Interviewer: What is the target here?

Designer: It is cobyrinic acid a,c-diamide synthase from Cyanophyceae, and the chain we use may be only one domain of it. The name belongs to an enzyme of vitamin B12 synthesis.

Interviewer: Here are the two starting sequences.
Target: MIISFNNLKGGCGKSTSSVHICRYLLDKGYLVALVDSDSQATSSRWMEQLNEGIVKPKVFRLTDPDLIIDELPLIARNMDYTIIDGAGGLAEVQRATLLLADVVLIPIQPSFLDIDASEEMIKAVRRARTIRNGLPLAYTFLTRIVPNTLLLKDSLEFLKTFEDVPLLSTVIPQRQIAADVMGQGYTLFDEKSRPAKDLVKAYTNLFREVLDGSSHHSPS
Starting binder, an 86-residue minibinder: MENEKDLYRFVILFELFVLEFVEYIEEGASDEDLESFFEFAMKFFKRRMRRKGLDREEVEEFMRKKYKDNPEKQELLLDFFNFFFN

Backbone model:
């Protein structure tokens, strides 16, 4: 299964979400690859900086759209999950990942410009669906939430108007610990503080929403 | 209706801008930064109104209906909107 985190705006939590879904899946015993397609290389550097004994996925850097088209299917064939940390902006790379992903996750901050940019990302998904006869599955989710803000209320109202790219019910709060753990060589799963445990719970709920929603055709 | 969704989305985005602009004032942003943000937003909303085929009277009417139970917010949003489009 190929899961891609995409948005047109940088700094919206794509790399943090990508790193943490990898850890979540690895802890469940799956074979996981991470494809870092962003020019800043944040997720691949995060994986390189992890302290000894911390489990990590197979890491690939693919920033060329032709290499993504050619290599991503080969990488995914040998994995249970392939996680793409998508490029910021409307790059050829982002378009290539939309044509190959099974599931696209769109992290959005509750701000005027980030909410407006979500429309262009949704349009890009719709164009991919026209080519792929209804694929990928796609969801939005709010990140970096500051509690009890009018911005959150308006962001929810706006995003709920897009029925074909549903808004996930889990929101990811803003916590300083999310910025700190990378520099410490940890993930949030490795940190024992209350703020880290709260974020792990939020991310775990998010990943369950996505994986249960995308696995509704389970052969049970 | 797609036109009704475009009106609704426009008004929510406009409220988001106004709330962020007020937040930047409260955070002590410089007059230069506030002026730049205001000017950017004005060009943005004029372009969006044209692109979505919305007219000023439709947006004003929708704002009056949406915020009829909150006259302080309604007045604030309409004041910003009229400054942008007058």
């Amino acid at each position: 299964m190929i899961i891609s985190f995409n948005n047109l705006k940088g700094g919206c939590g794509k790399s943090t979400s990508s790193v943490h879904i990898c850890r979540y899946l690895l802890d469940k015993g799956y074979l996981v690859a991470l494809v870092d397609s962003d020019s800043q290389a944040t997720s691949s550097r995060w994986m390189e900086q992890l302290n000894e004994g911390i489990v990590k996925p197979k890491v690939f850097r693919l920033t060329d759209p032709d290499l993504i088209i050619d290599e991503l299917p080969l990488i995914a064939r040998n994995m249970d999950y392939t996680i793409i940390d998508g490029a910021g902006g409307l790059a050829e790379v982002q378009r290539a990942t939309l044509l190959l992903a099974d599931v696209v996750l769109i992290p959005i901050q509750p701000s005027f410009l980030d909410i407006d940019a979500s429309e262009e990302m949704i349009k890009a998904v719709r164009r991919a669906r026209t080519i792929r006869n209804g694929l990928p599955l796609a969801y939005t989710f709010l990140t970096r939430i500051v509690p009890n803000t009018l911005l959150l209320k308006d962001s929810l109202e706006f995003l709920k108007t897009f029925e074909d790219v549903p808004l996930l019910s889990t929101v990811i709060p803003q916590r300083q610990i999310a910025a700190d753990v990378m520099g410490q060589g940890y993930t949030l799963f490795d940190e024992k503080s209350r703020p880290a445990k709260d974020l792990v719970k939020a991310y775990t709920n998010l990943f369950r929403e996505v994986l249960d929603g995308s696995s509704h055709h389970s052969p049970s | 209706m797609e036109n009704e969704k475009d009106l609704y989305r426009f008004v929510i985005l406009f409220e988001l801008f106004v709330l962020e602009f007020v937040e930047y004032i409260e955070e002590g942003a410089s007059d230069e930064d506030l002026e730049s943000f205001f000017e950017f937003a004005m060009k943005f909303f004029k372009r969006r109104m044209r692109r979505k085929g919305l007219d000023r009277e439709e947006v004003e009417e929708f704002m009056r209906k949406k915020y009829k139970d909150n006259p302080e917010k309604q007045e604030l949003l309409l004041d910003f909107f009229n400054f942008f489009f007058n």

Interviewer: Where does the binder sit?

Designer: On two stretches of the target, roughly residues 110 to 126 and 150 to 163, mostly helical. The target's Phe112, Leu113, Ile115, Leu150, Leu151 and Phe158 offer a greasy surface, and its Asp116, Glu119, Asp154 and Glu157 put negative charge around it. The binder covers this with its first two helices, while Lys66 on its third helix pairs with the target's Glu157. Everything we discuss, structures and outcomes alike, is computed, and nothing has been measured in a laboratory.

Interviewer: The first step is L16R, in the middle of the binder's helix 1. What is the consequence for binding?

Designer: Decline, and a large one by prediction, so the starting design stays the current lead. Leu16 packs against the target's Phe112, Ile115, Leu151 and Asp154. With Arg16 the model gives no placement it trusts, so there are no new contacts to read. The likely reason is that a charged side chain is costly in such an oily spot.

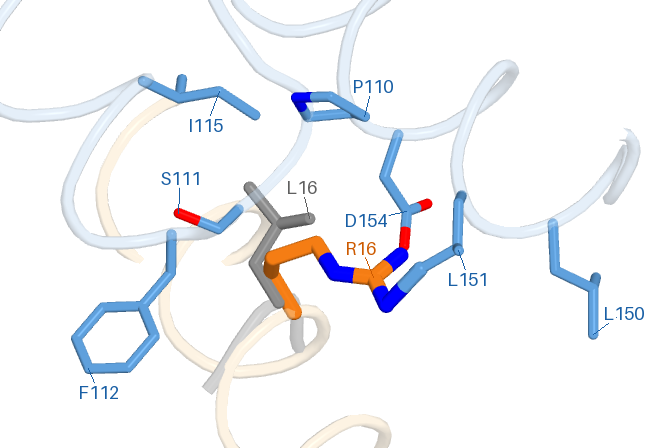
L16R, with the old side chain in gray, the new one in orange and the target's residues, including Phe112, Ile115, Leu151 and Asp154, in blue. Here and below, any dashes link polar atoms that lie close in one sampled model; some don't hold up in repeat predictions, and the text doesn't count them.

Interviewer: Next is E15H, one position earlier on helix 1. Does this substitution tend to improve binding or spoil it?

Designer: It is predicted to improve it, so E15H is carried forward as the current lead. Glu15 sits against the target's Asp154, negative beside negative. His15 still packs there and now hydrogen-bonds to Asp154. Removing the repulsion probably helps. Nearby, the binder's Phe40 and Phe44 also pick up contacts with the target's Phe112 and Leu113.

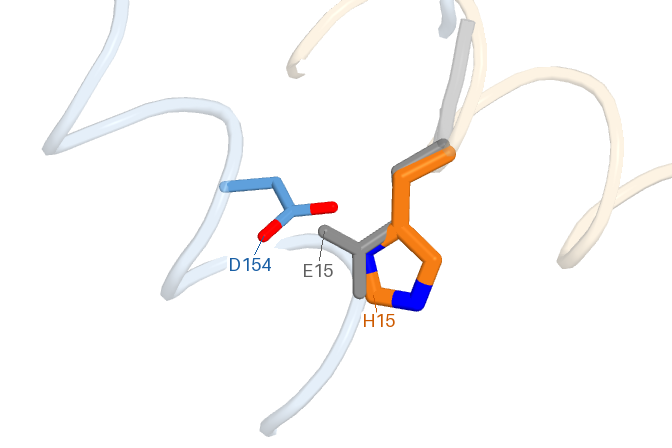
E15H beside the target's Asp154.

Interviewer: Then F17Y, also on helix 1. Does it compromise binding relative to the current lead?

Designer: Yes, severely, according to the prediction, and the lead is unchanged. Phe17 rests on the target's Phe112. In the Tyr17 model the whole binder settles differently, and Tyr17 packs on and hydrogen-bonds to the target's Arg95 instead. The two substituted rings differ by a single hydroxyl, which may be unwelcome against Phe112, but contacts from a different placement can't settle that.

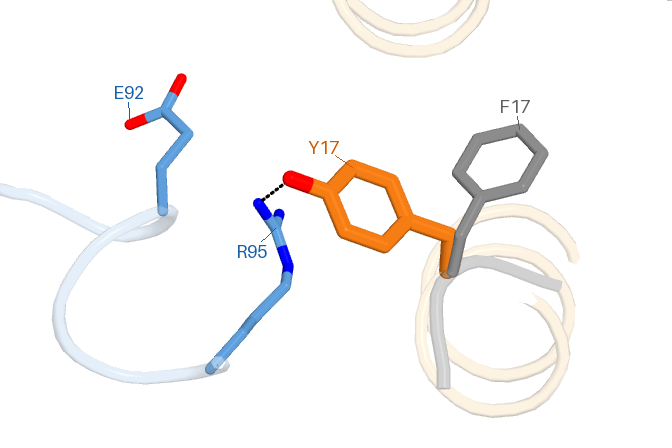
F17Y near the target's Glu92 and Arg95, with the old binder laid onto the new pose.

Interviewer: R48Y moves us to helix 2. Does it favour binding or disfavour it?

Designer: It strongly disfavours it in the prediction, and the lead stays. Arg48 forms salt bridges with the target's Asp116 and Glu119. Tyr48 makes only slight contact with Glu119. A new salt bridge from the binder's Lys5 to the target's Glu163 evidently doesn't compensate. Tyrosine has no positive charge to offer two acids, which is the probable cause.

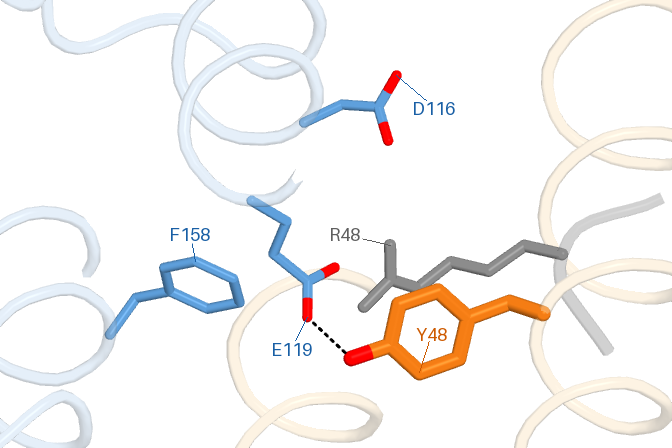
R48Y near the target's Asp116, Glu119 and Phe158.

Interviewer: A41K is on helix 2 as well. A verdict on its effect?

Designer: Decline, a plain one by prediction, so the lead holds. Ala41 is small and just grazes the target's Phe112. Lys41 packs against that ring, but the binder's Phe37 and Phe40 lose their contacts with it, and Phe40 also leaves the target's Leu113. The longer, charged side chain may be crowding out its aromatic neighbours.

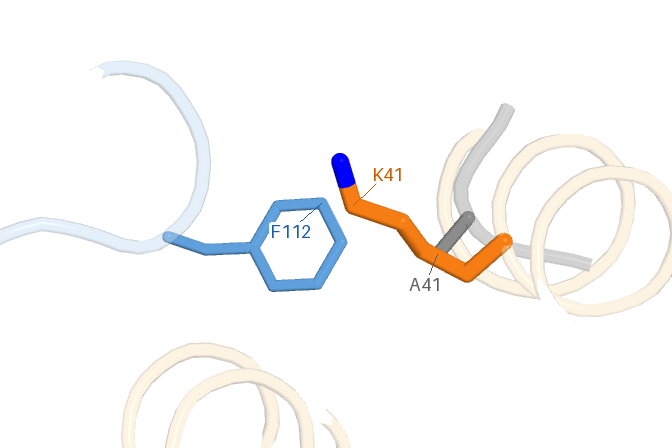
A41K beside the target's Phe112.

Interviewer: E23R reverses a charge further along helix 1. Does it tend to help or to spoil?

Designer: It seems to do neither. The predicted binding is about the same, and the lead is kept as it is. Glu23 has only slight contact with the target's Asn148 and Leu151, and Arg23 has only slight contact with Leu151. A position that touches so little probably has little say, whatever its charge.

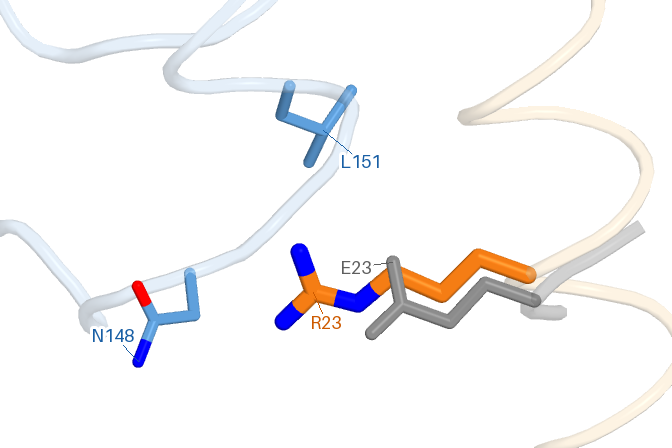
E23R near the target's Asn148 and Leu151.

Interviewer: L13R is back in the middle of helix 1. Does it compromise binding compared with the lead?

Designer: Yes, by a large predicted margin, and it is not adopted. Leu13 packs on the target's Phe112, Ile115, Asp116 and Phe158. Arg13 gains salt bridges with Asp116 and Glu119 and keeps both phenylalanines, but it loses Ile115. The binder's Leu16 also loses Phe112. So attractive charge pairs don't rescue the design, probably because this spot needs an oily side chain more.

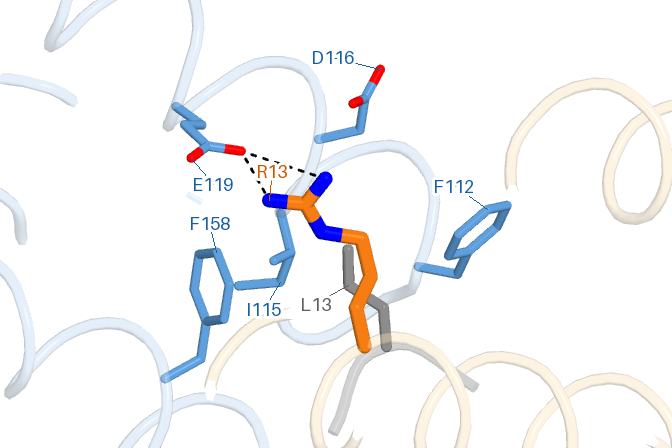
L13R among the target's Phe112, Ile115, Asp116, Glu119 and Phe158.

Interviewer: L13F keeps that same position oily. Favourable or not?

Designer: Unfavourable, and again by a large predicted margin, so Leu13 remains. The contacts don't fully explain this one. Phe13 touches the same four target residues as Leu13 does. What changes is around it: the binder's Arg48 loses its salt bridge with the target's Asp116, and Phe44 loses Leu113. The bulkier ring may be disturbing those neighbours.

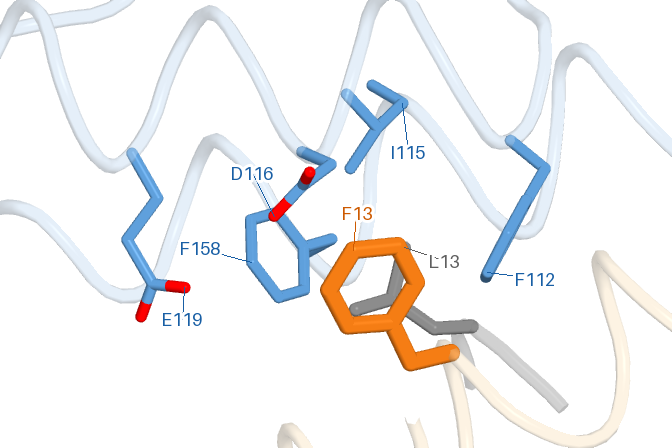
L13F among the target's Phe112, Ile115, Asp116, Glu119 and Phe158.

Interviewer: L16Q returns to position 16 with a polar but uncharged side chain. In a word?

Designer: Decline, plain rather than large in the prediction, and the lead is unchanged. On paper Gln16 looks rich. It hydrogen-bonds to the target's Ser155 and to the backbone of Phe112 and Leu151, and the binder's own backbone bonds to Asp154. Yet it gives up Ile115, and neighbouring Leu13 and Phe40 lose contacts too. Burying a polar group against greasy residues probably costs more than those bonds return.

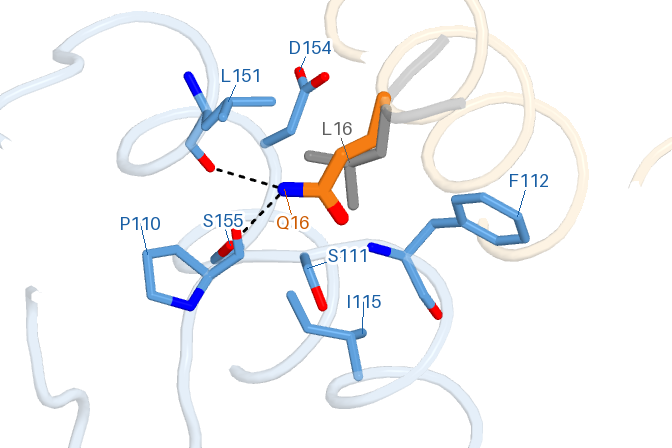
L16Q among the target's Pro110, Ser111, Phe112, Ile115, Leu151, Asp154 and Ser155.

Interviewer: R48M puts a long, uncharged side chain at position 48. Does it tend to improve binding or spoil it?

Designer: It is predicted to spoil it badly, so Arg48 stays in the lead. Both salt bridges, to the target's Asp116 and Glu119, disappear, and Met48 finds no lasting contact in their place. As with tyrosine here, the missing positive charge is the likeliest reason.

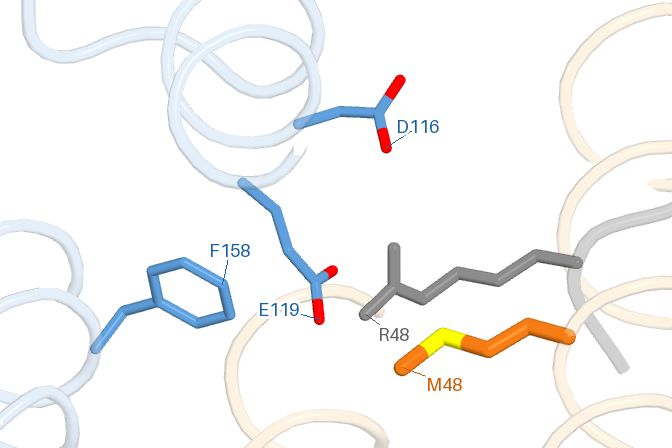
R48M near the target's Asp116, Glu119 and Phe158.

Interviewer: R9L is near the start of helix 1. Does it weaken the design relative to the lead?

Designer: Yes, it is predicted to be plainly worse, and the lead is unchanged. Arg9 hydrogen-bonds to the target's Thr161, through both its side chain and its backbone, and packs on Phe158 and Phe162. Leu9 packs on Phe158 and Thr161 but can't make those bonds, and Phe162 is lost. A new hydrogen bond from the binder's Glu23 to the target's Asn148 doesn't make up the difference.

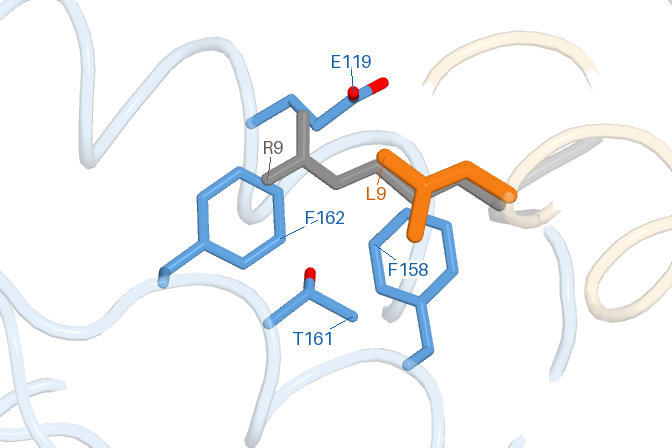
R9L near the target's Glu119, Phe158, Thr161 and Phe162.

Interviewer: E20L swaps an acid for an oily residue on helix 1. Does it favour binding?

Designer: No, it disfavours it, with a large predicted loss, and the lead keeps Glu20. That side chain hydrogen-bonds to the backbone of the target's Phe112 and packs on Ser111. Leu20 settles on nothing. Losing the hydrogen bond is the simplest explanation, since leucine's side chain can't form one.

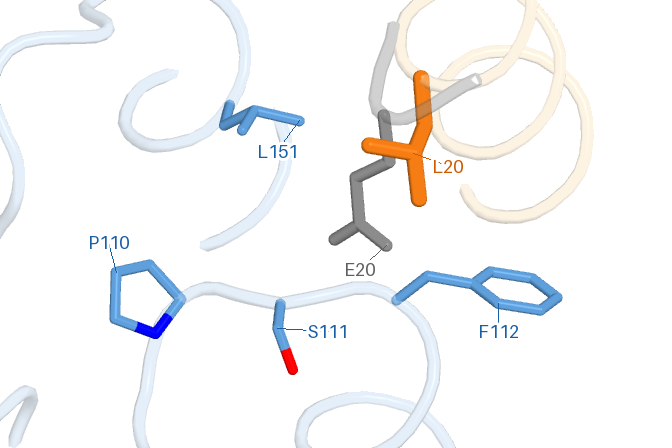
E20L near the target's Pro110, Ser111, Phe112 and Leu151.

Interviewer: L16M tries position 16 again, now with a longer oily side chain. One word?

Designer: Improvement, a plain one in the prediction, so L16M joins E15H in the current lead. Met16 keeps all of Leu16's contacts, with the target's Phe112, Ile115, Leu151 and Asp154, and adds Pro110 and Ser111. Extra reach without any charge seems to suit this surface, even though the binder's Phe40 lets go of Phe112.

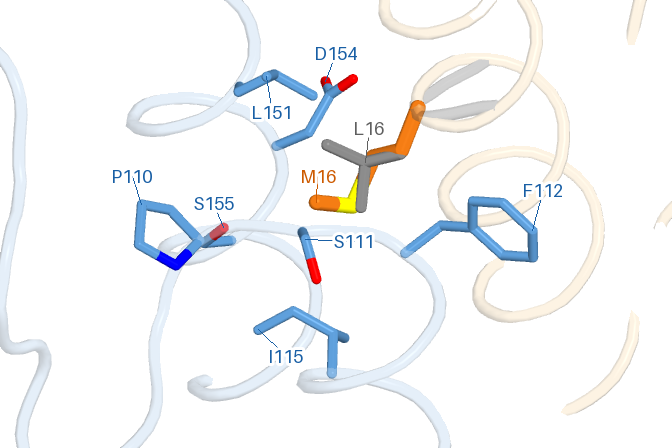
L16M among the target's Pro110, Ser111, Phe112, Ile115, Leu151, Asp154 and Ser155.

Interviewer: F44I trims an aromatic ring on helix 2. Does it tend to help or to harm?

Designer: It is predicted to help, and F44I is carried forward in the new lead. That is not obvious from the position itself. Phe44 packs on the target's Phe112, Leu113 and Asp116, whereas Ile44 keeps only Phe112. However, the binder's Glu20 and Ala41 now pack on Phe112 as well, and Arg9 packs on Thr161. Perhaps the smaller side chain lets its neighbours sit closer, though the contacts only hint at that.

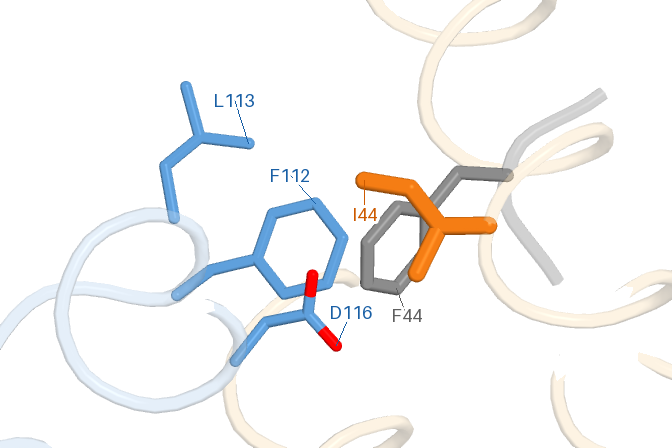
F44I beside the target's Phe112, Leu113 and Asp116.

Interviewer: E20D keeps the acid at position 20 but shortens it. Is binding compromised?

Designer: No, it is predicted to match the lead, which therefore stays as it is. Asp20 still hydrogen-bonds to the backbone of the target's Phe112 and still packs on Leu151, though it loses its packing on Ser111 and Phe112. Keeping the acid, and with it that hydrogen bond, is probably what matters.

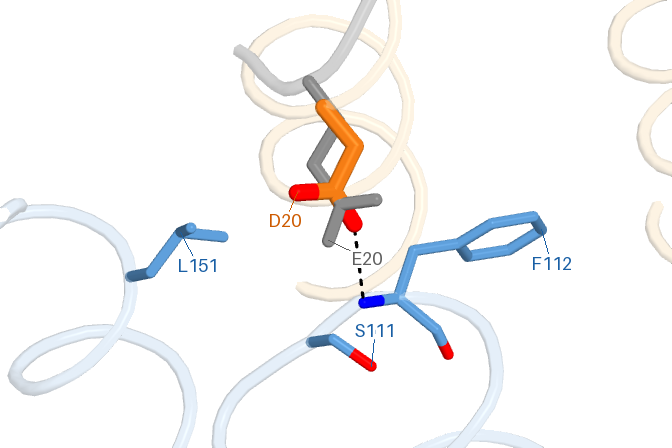
E20D near the target's Ser111, Phe112 and Leu151.

Interviewer: R48Y comes up once more, this time on the improved lead. Does it favour binding or not?

Designer: It disfavours it, plainly this time rather than by a large margin, and the lead keeps Arg48. Tyr48 now hydrogen-bonds to the target's Glu119 and packs on it, a better foothold than before. The salt bridges to Asp116 and Glu119 are still gone, and one hydrogen bond probably can't replace them.

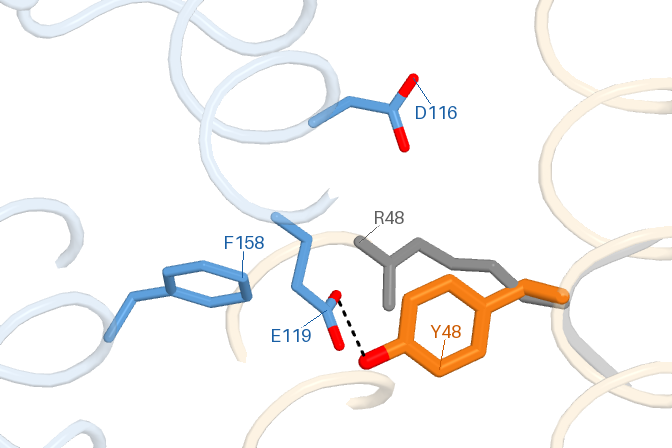
R48Y near the target's Asp116, Glu119 and Phe158.

Interviewer: So which design ends up best?

Designer: The one carrying E15H, L16M and F44I, which is predicted to be far better than the starting design.
Final binder: MENEKDLYRFVILFHMFVLEFVEYIEEGASDEDLESFFEFAMKIFKRRMRRKGLDREEVEEFMRKKYKDNPEKQELLLDFFNFFFN

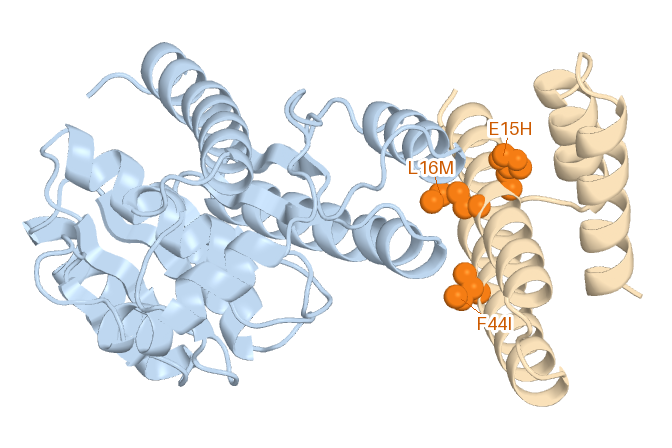
The whole final complex, with the target in pale blue, the binder in pale orange and the side chains that differ from the start as orange spheres.

Interviewer: What does this target want from a binder?

Designer: The predictions favor an oily centre on helix 1. Position 16 does best with a long, uncharged, nonpolar side chain: methionine beats leucine, while glutamine and arginine lose. Position 13 favors leucine over both arginine and phenylalanine, so greasiness alone isn't enough there. Phenylalanine at 17 is safer than tyrosine, though the changed placement leaves the reason open.

Around that centre, polar groups need matching partners. Position 48 wants arginine's positive charge facing the target's Asp116 and Glu119, since tyrosine and methionine both fall short. Position 20 wants an acid, long or short, to hold the backbone of Phe112. Position 9 favors arginine over leucine, probably for its bonds to Thr161. At 15, histidine suits Asp154 better than another negative charge does.

On helix 2, isoleucine is preferred to phenylalanine at 44, and small alanine to lysine at 41. Position 23 appears indifferent to its charge. What to avoid, then, is polarity buried against the greasy patch, negative charge facing Asp154, and bulk that pushes neighbours aside. A higher number of contacts is no guarantee either: Gln16 gains several and still loses, while Ile44 gives some up and wins.